# Minibinder variants against a bacterial thioesterase domain-containing protein

The target was a bacterial thioesterase domain-containing protein, possibly a single domain of a larger chain. Its binding site spanned strands, helical segments and neighboring loops, with a mix of hydrophobic and charged side chains.

Target sequence: MAVDFSAGSVKDACMDADNHTGPHRFSMPAWISCAPYEQLLGMEILSAEAGEAILQMPFLKILAQGAGLMHGGALVSLADTAVVMAIKSVVTPGTHFATIAMENRFLRPVKKGIVQARAHVSERKDTILKGQCEIQDEAGRTVMTFASVFKIAKDAVVRDVRFGDAPTQNEAHRQG

Starting minibinder, 69 residues: NIAAVAFLVFQLTQGLLTEDEARERFDEIARLFADLDPDDSFTRYYRRKYERMRRHFDAGLPLDLNSIP

A model of the two together, with the target as the first chain:
Amino acid sequence: MAVDFSAGSVKDACMDADNHTGPHRFSMPAWISCAPYEQLLGMEILSAEAGEAILQMPFLKILAQGAGLMHGGALVSLADTAVVMAIKSVVTPGTHFATIAMENRFLRPVKKGIVQARAHVSERKDTILKGQCEIQDEAGRTVMTFASVFKIAKDAVVRDVRFGDAPTQNEAHRQG
Amino acid sequence: NIAAVAFLVFQLTQGLLTEDEARERFDEIARLFADLDPDDSFTRYYRRKYERMRRHFDAGLPLDLNSIP
Repeated sequence: MAVDFSAGSVKDACMDADNHTGPHRFSMPAWISCAPYEQLLGMEILSAEAGEAILQMPFLKILAQGAGLMHGGALVSLADTAVVMAIKSVVTPGTHFATIAMENRFLRPVKKGIVQARAHVSERKDTILKGQCEIQDEAGRTVMTFASVFKIAKDAVVRDVRFGDAPTQNEAHRQG
Repeated sequence: NIAAVAFLVFQLTQGLLTEDEARERFDEIARLFADLDPDDSFTRYYRRKYERMRRHFDAGLPLDLNSIP
């Protein structure tokens, strides 16, 4: 049996070929940590506290779009993740929340280097959370602005998805 | 090449490798660093990740790339 080096262990789960297409079950090593998608893109969390988060991501060649610039989807992924980490820093670990809207504005291309995302929670009212993020290139220029809206589940269900234990809730806040 | 390092680091985090396979990946990453500019920002980015992962591997701990330092 292979040694499991994933971000967590699959308790009680058997090795099952049907998991190839999902749903995927795994444990995260901490409430604020990178999921497999963020690991694939090379993201790193530099800080996440008090409703603010700073992340970075190197422009690996695999993130290039067809003209050789950083793919806009990679920038959106970084900004979305940064806002999520900012939210996670101010909600109780295990809180279920899901993205309901996002918007962004691309301002400058990214040709090289490591980009940095700075995010903060901009509003918290009832079950609605809002966040904002700016991404800067190595020269300190803003390359993208981003805003998103999230809803906290009042019970263990959002959009017909039943949530489990706290360490696996990272999937519930992704907006595809 | 840094892309190869990044991919090997990703493979190590997915929990699909045997202990011997993981050791092979760590050794290959170390060899790749010898051909990379140690002052390059991407090299430094991935060397820090590698060193953390190697310590966890040697201690039998989960290969966590993202504990806040």

All structures and binding outcomes described here were computed, not measured. Each variant was built on and compared with the template, meaning the best design up to that point. Mutations always refer to the binder.

## A6K

Ala6, in helix 1 of the binder, became a long, positively charged lysine. The starting design could not be placed reliably on the target, so none of its residues had known contacts. Predicted binding, given A6K, dropped. The variant's placement was also uncertain, leaving the drop unexplained.

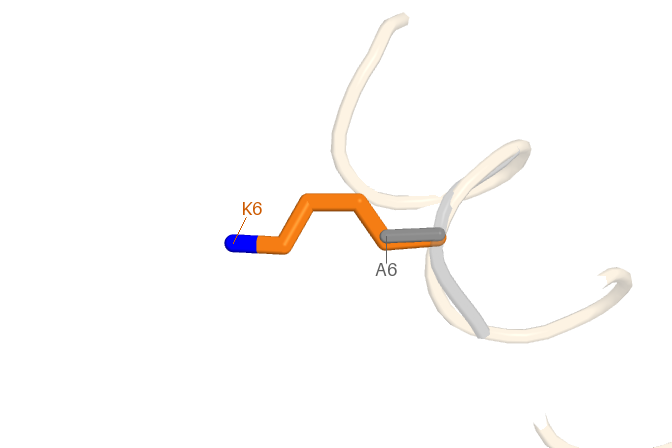
A6K, with the old binder laid onto the new pose, the old side chain gray and the new one orange; target residues, blue in close-ups, were too distant to draw. These views use one predicted model apiece and draw its polar contacts as dashes; the text counts only contacts that most of the models share.

## A34R

In helix 2, the binder's Ala34, with no known partner, was replaced by arginine. The short version for A34R: likely no change in predicted binding. The larger, charged side chain seemed to be tolerated, but no clear binding mode emerged.

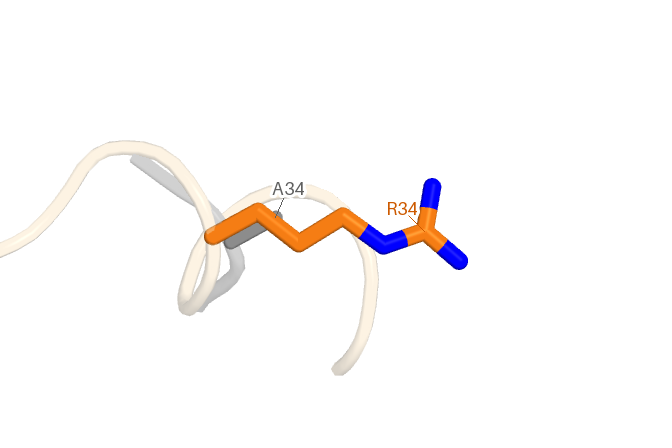
A34R, with no target residue near enough to draw.

## Y45H

The binder's Tyr45, in helix 3 and without assignable contacts, became a smaller histidine. When Y45H was modeled, the complex was destabilized. Lost aromatic surface may have mattered, though there was no trustworthy pose to support this.

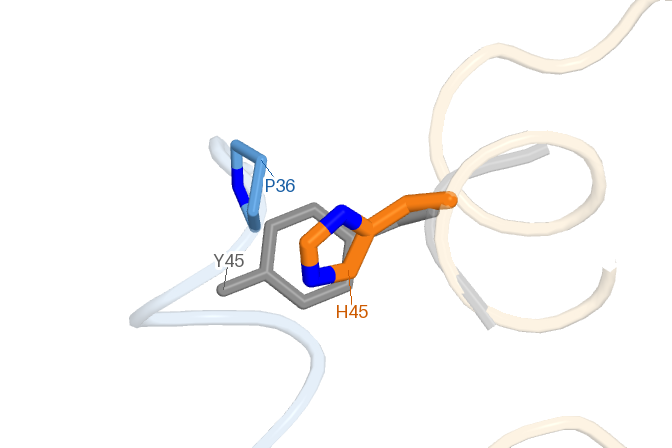
Y45H and target Pro36, with the old binder laid onto the new pose.

## L17F and Y45F

Phenylalanine replaced both the binder's loop residue Leu17 and its Tyr45, neither of which had established contacts. Predicted binding, given this pair, fell. The pose stayed uncertain, and this variant alone could not separate the added bulk at 17 from the missing hydroxyl at 45.

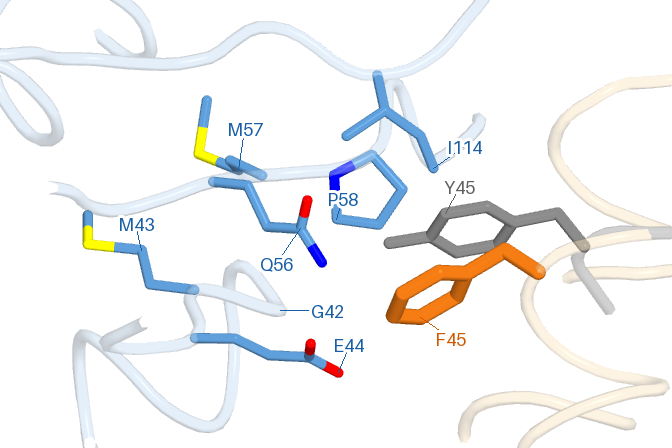
Y45F with target Gly42, Met43, Glu44, Gln56, Met57, Pro58 and Ile114.

## F57Y

This mutation added a hydroxyl to the binder's Phe57, a helix 3 residue with no known target partner. The short version for F57Y: binding was predicted to be worse. No dependable contacts were available to explain why.

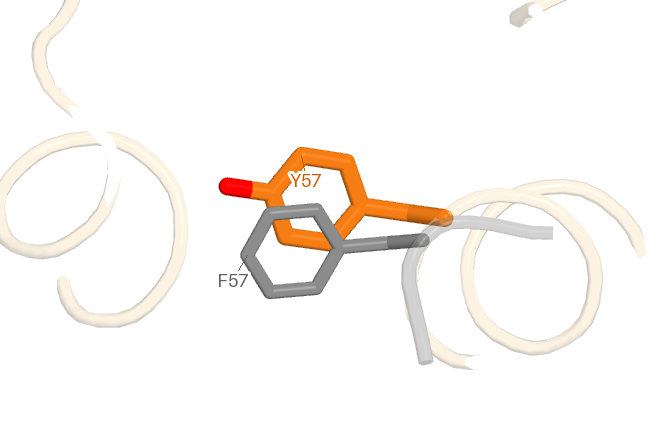
F57Y, with the old binder laid onto the new pose and no target residue in drawing range.

## L17F

The binder's Leu17, its contacts still undefined, was changed to phenylalanine on its own. When L17F was modeled, the complex was weakened, and its geometry remained unresolved. The loop may accommodate a branched side chain better than a rigid ring.

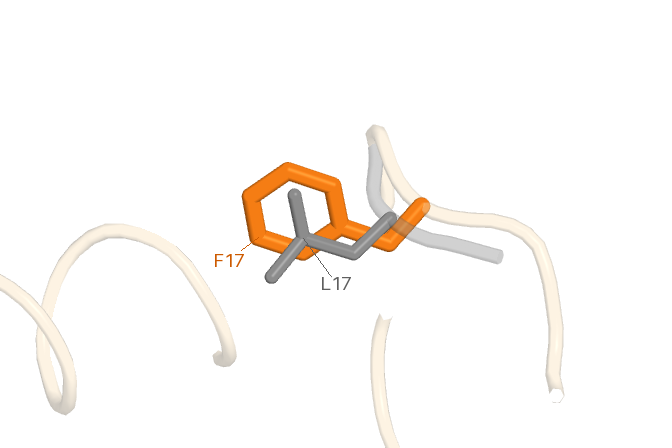
L17F, with no target residue close enough to show.

## T18V and Y46N

The binder's loop residue Thr18 became a nonpolar valine, and Tyr46 in helix 3 became a small, polar asparagine. Neither had known contacts. Computed binding, given both mutations, declined. With no reliable pose, the loss could not be traced to either one.

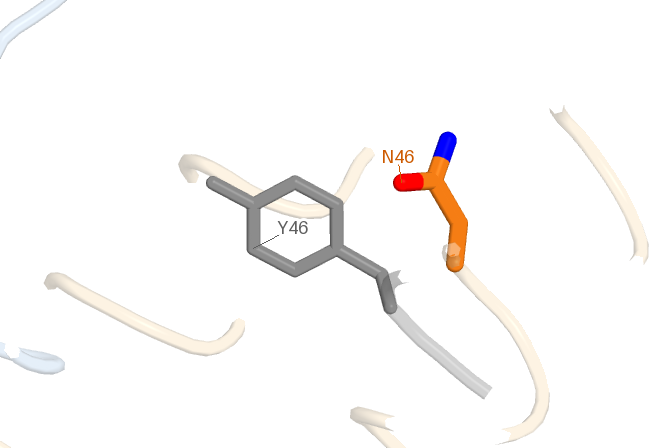
Y46N, with the old binder laid onto the new pose and no target residue nearby.

## T13Y

In helix 1, the binder's Thr13, which had no defined partner, became a bulky tyrosine. The short version for T13Y: predicted binding was weaker. The binder still lacked a settled position, so the cause was unclear.

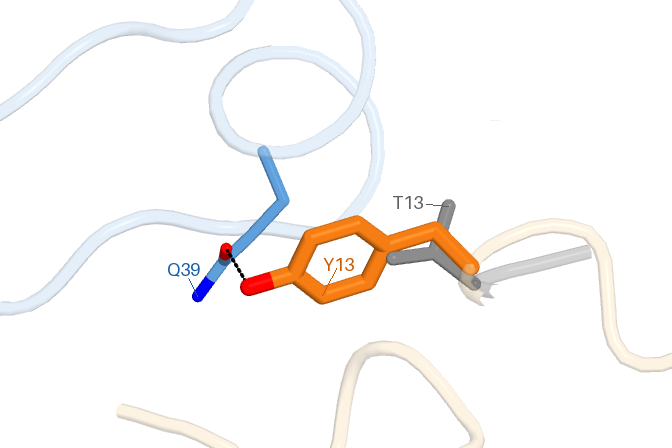
T13Y and target Gln39, with the old binder laid onto the new pose.

## T13Q

The same Thr13 was next replaced by glutamine. When T13Q was modeled, the complex was stabilized, and this variant became the template. The binder now had a credible pose, with its Gln13 resting against target Gln39. A long, flexible, polar side chain probably fitted this spot better than short threonine or rigid tyrosine.

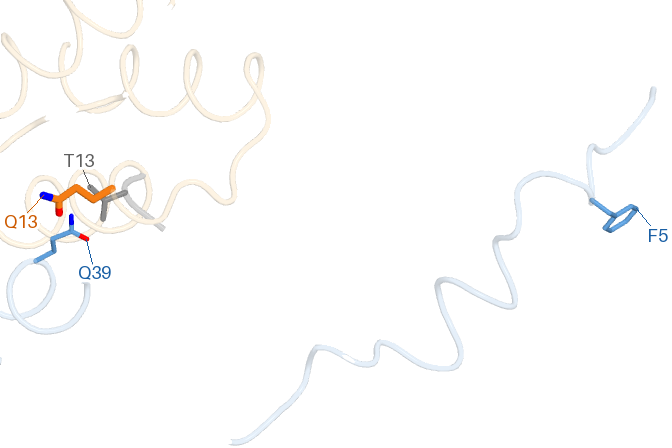
T13Q with target Phe5 and Gln39.

## A3D

The binder's Ala3, near the start of helix 1, made no consistent contact with the target and was changed to aspartate. Predicted binding, given A3D, rose sharply, and the mutation joined T13Q in the template.

Asp3 only grazed target Lys61. At the other end of the binder, Leu65 came to lie against target Pro29, and Ile68 formed a backbone-to-backbone hydrogen bond with target Ile32. So light a touch at position 3 hardly explained the size of the gain. The negative charge may have been attracted to the lysine, or may have steadied the helix's amino end, where acidic residues are generally favorable.

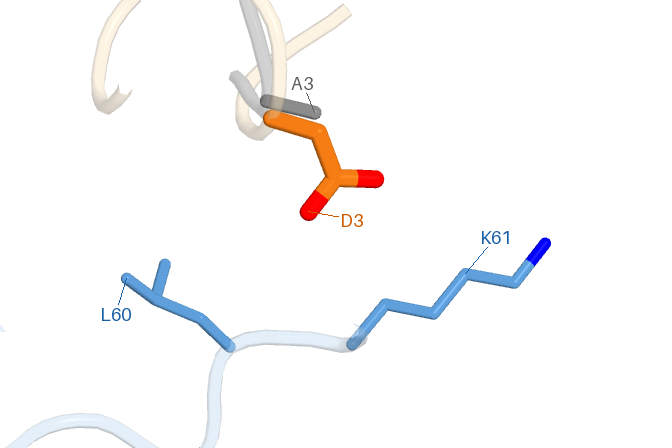
A3D with target Leu60 and Lys61.

## S41R and F42V

Two neighbors in binder helix 3 changed together. Ser41, which brushed target Ile114 and Glu138, became arginine. Phe42, which lay against target Pro58, Phe59, Gly113 and Ile114, became valine. The short version for this pair: little predicted change, so the template was kept.

Arg41 formed a salt bridge with target Glu138, while Val42 retained only Pro58 and Gly113. Binder Asp3 settled against target Leu60 and Lys61, hydrogen bonding to the latter's backbone. However, binder Tyr45 and Lys49 lost hydrogen bonds to the backbones of target Gln56 and Met43, respectively, and binder Leu65 left target Pro29. The gains and losses may have canceled.

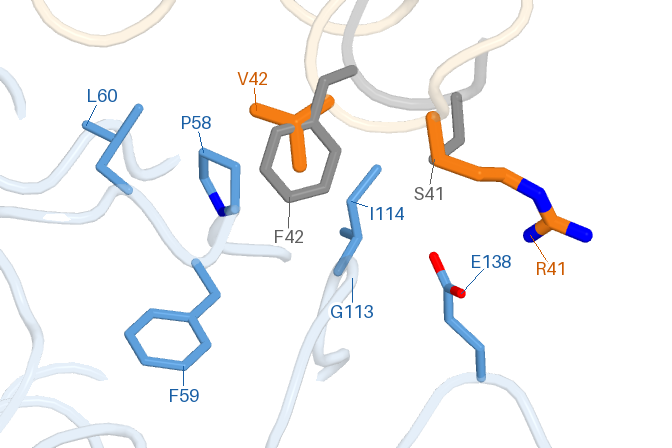
S41R and F42V with target Pro58, Phe59, Leu60, Gly113, Ile114 and Glu138.

## I68Y

Ile68, in the binder's terminal loop, became tyrosine. The isoleucine had touched target Ile32 and Ile45 and shared a backbone hydrogen bond with Ile32. When I68Y was modeled, the complex was strongly destabilized.

Tyr68 kept those contacts, extended across target Leu46, Ser47 and Ala48, and hydrogen bonded to Glu49. Nearby, binder Asn66 gained contact with target Cys34 but lost Glu44 and a hydrogen bond to the Ile45 backbone. A salt bridge to target Glu44 also passed from binder Arg52 to Arg48. These rearrangements may have cost more than the ring contributed, though the contacts gave no clear explanation.

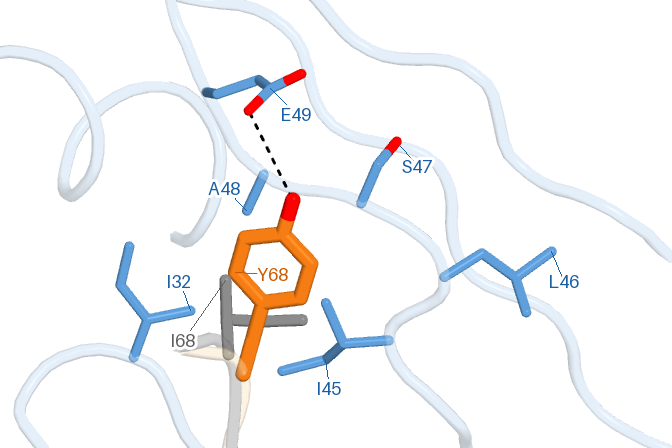
I68Y with target Ile32 and Ile45 through Glu49.

## Y45H and I68P

Histidine replaced binder Tyr45, which had hydrogen bonded to the backbones of target Gly42, Glu44 and Gln56 and leaned on Pro58 and Ile114. Proline replaced binder Ile68, the partner of target Ile32 and Ile45. Predicted binding, given these mutations, dropped steeply.

The variant could no longer be placed with confidence. Histidine lacks tyrosine's reach, and proline restricts the backbone and has no amide hydrogen to donate, so either could have been responsible.

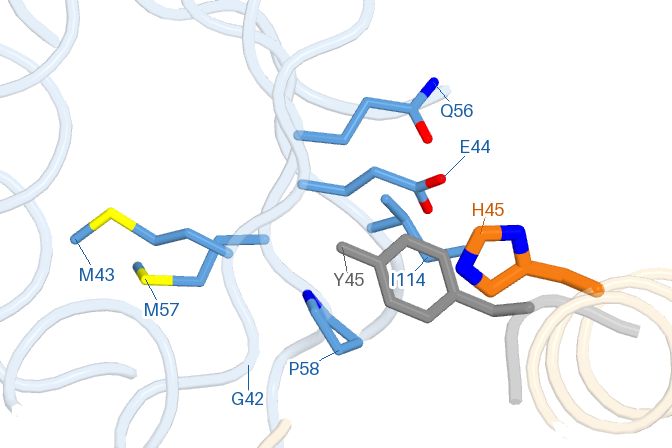
Y45H laid onto the earlier design's pose, with target residues including Gly42, Glu44, Gln56, Pro58 and Ile114.

## Y46G and L65A

Binder Tyr46, which covered target Pro58 and Leu60, became glycine, and binder Leu65, which touched target Pro29, became alanine. The short version for these truncations: much worse predicted binding. No reliable pose remained. Both removed hydrophobic surface, and glycine may also have loosened helix 3, but their effects could not be separated.

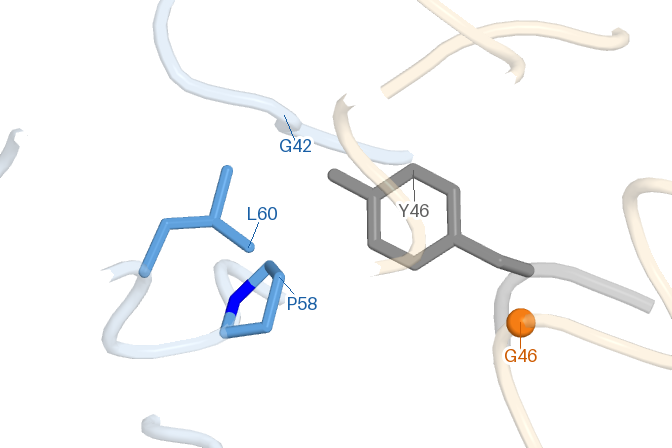
Y46G laid onto the earlier design's pose, with target Gly42, Pro58 and Leu60.

## D3L

Binder Asp3, in light contact with target Lys61, became a hydrophobic leucine. When D3L was modeled, the complex was greatly weakened. The binder shifted, bringing its Leu3 and Phe7 against target Ile62, while its Asn66 lost contact with target Glu44 and a hydrogen bond to the Ile45 backbone. The new nonpolar contacts apparently could not make up for the carboxylate.

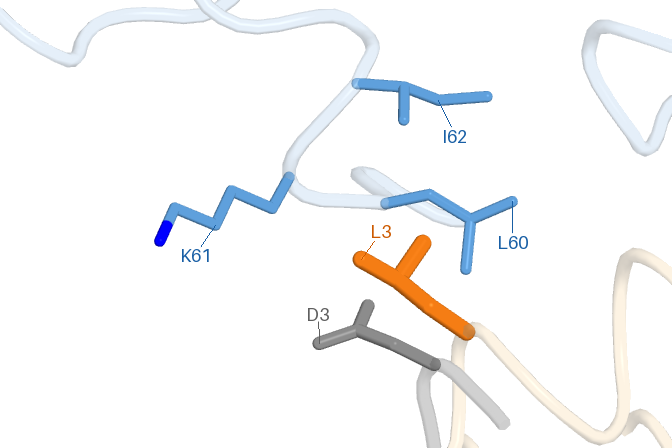
D3L with target Leu60, Lys61 and Ile62.

## Q13S

Binder Gln13, which rested on target Gln39, was shortened to serine. Predicted binding, given Q13S, dropped. Ser13 hydrogen bonded to Gln39, but binder Leu65 and Ile68 lost their packing against target Pro29 and Ile32, respectively. Glutamine's longer reach probably supported the overall pose better than a hydrogen bond from a short side chain.

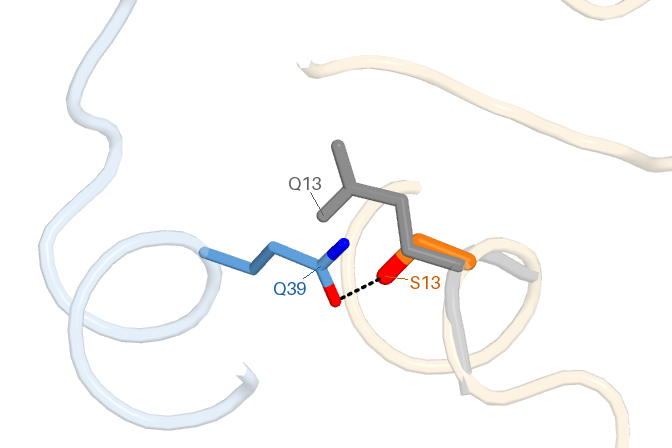
Q13S with target Gln39.

## D3N

Binder Asp3, at the edge of target Lys61, was exchanged for asparagine, which is similar in shape but neutral. The short version for D3N: binding was predicted to be far weaker. The binder's placement became uncertain. Since alanine, leucine and asparagine all fared much worse than aspartate, the negative charge was probably what mattered here.

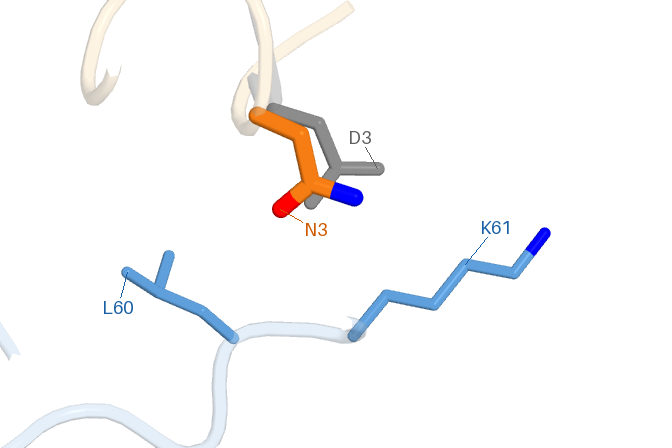
D3N laid onto the earlier design's pose, with target Leu60 and Lys61.

## F42V and I68Y

Valine replaced binder Phe42, which had contacted target Pro58, Phe59, Gly113 and Ile114. Tyrosine replaced binder Ile68, which had contacted target Ile32 and Ile45. When the pair was modeled, the complex was stabilized, and both mutations entered the template.

Val42 kept all of phenylalanine's partners except Phe59. Tyr68 retained the backbone hydrogen bond with target Ile32 and lay along Ile45 through Ala48, this time without bonding to Glu49. As in the other Val42 variant, binder Asp3 closed in on target Leu60 and Lys61 and bonded to the Lys61 backbone. The same links to target Gln56, Met43 and Pro29 were also lost.

I68Y alone had been strongly unfavorable in the model, so F42V made the difference in that background. The smaller valine may have let the binder seat Asp3 and Tyr68 at the same time, although F42V was never tried singly.

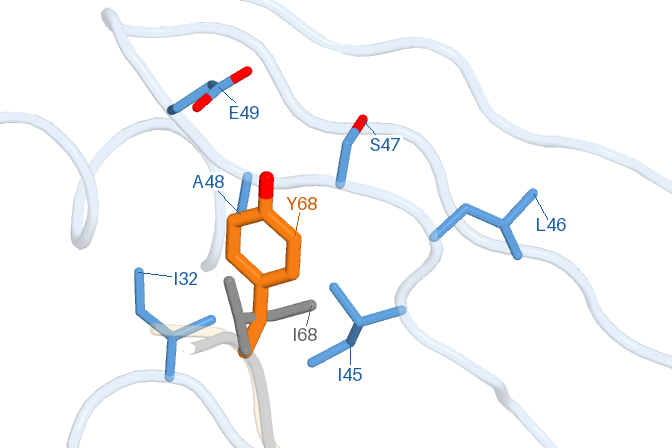
I68Y in the double variant, with target Ile32 and Ile45 through Glu49.

## The design with A3D, T13Q, F42V and I68Y

The best design overall carried these four mutations. It had a confidently modeled interface and was predicted to bind far better than the start.

Final sequence: NIDAVAFLVFQLQQGLLTEDEARERFDEIARLFADLDPDDSVTRYYRRKYERMRRHFDAGLPLDLNSYP

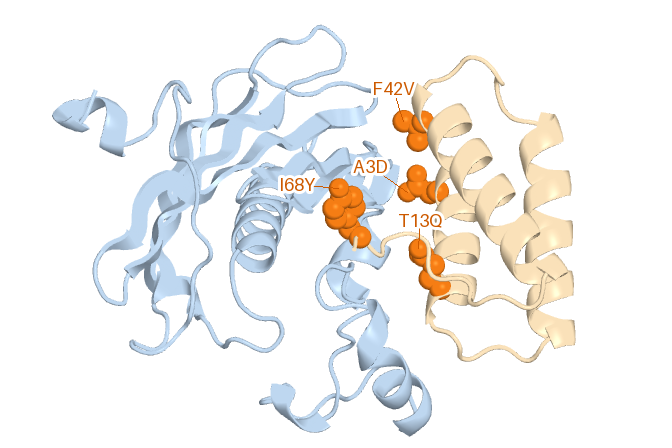
The whole final complex, with the target pale blue, the binder pale orange and side chains that differ from the start as orange spheres.

## What the predictions favored

In binder helix 1, the predictions favored aspartate at position 3, which in the final model hydrogen bonded to the backbones of target Lys61 and Ile62. Position 13 suited a long, polar glutamine, which joined binder Phe10 and Gln14 around target Gln39.

In helix 3, the favored design kept two tyrosines. Tyr45 touched target Pro58 and Ile114 and bonded to the Gly42 and Glu44 backbones, while Tyr46 covered target Pro58 and Leu60. On either side, binder Ser41 hydrogen bonded to target Glu138, and binder Lys49 formed a salt bridge with target Glu44.

In the terminal loop, binder Asp64 and Asn66 met target Pro29 and Cys34, and position 68 paired its backbone with target Ile32. Tyrosine at 68 was favored only together with the small hydrophobic valine at 42.

The predictions argued against neutral residues at 3, short or aromatic ones at 13, and variants that shrank Tyr45 or Tyr46, although Tyr46 was only changed alongside other mutations. An extra salt bridge or hydrogen bond did not ensure better predicted binding when contacts were lost elsewhere.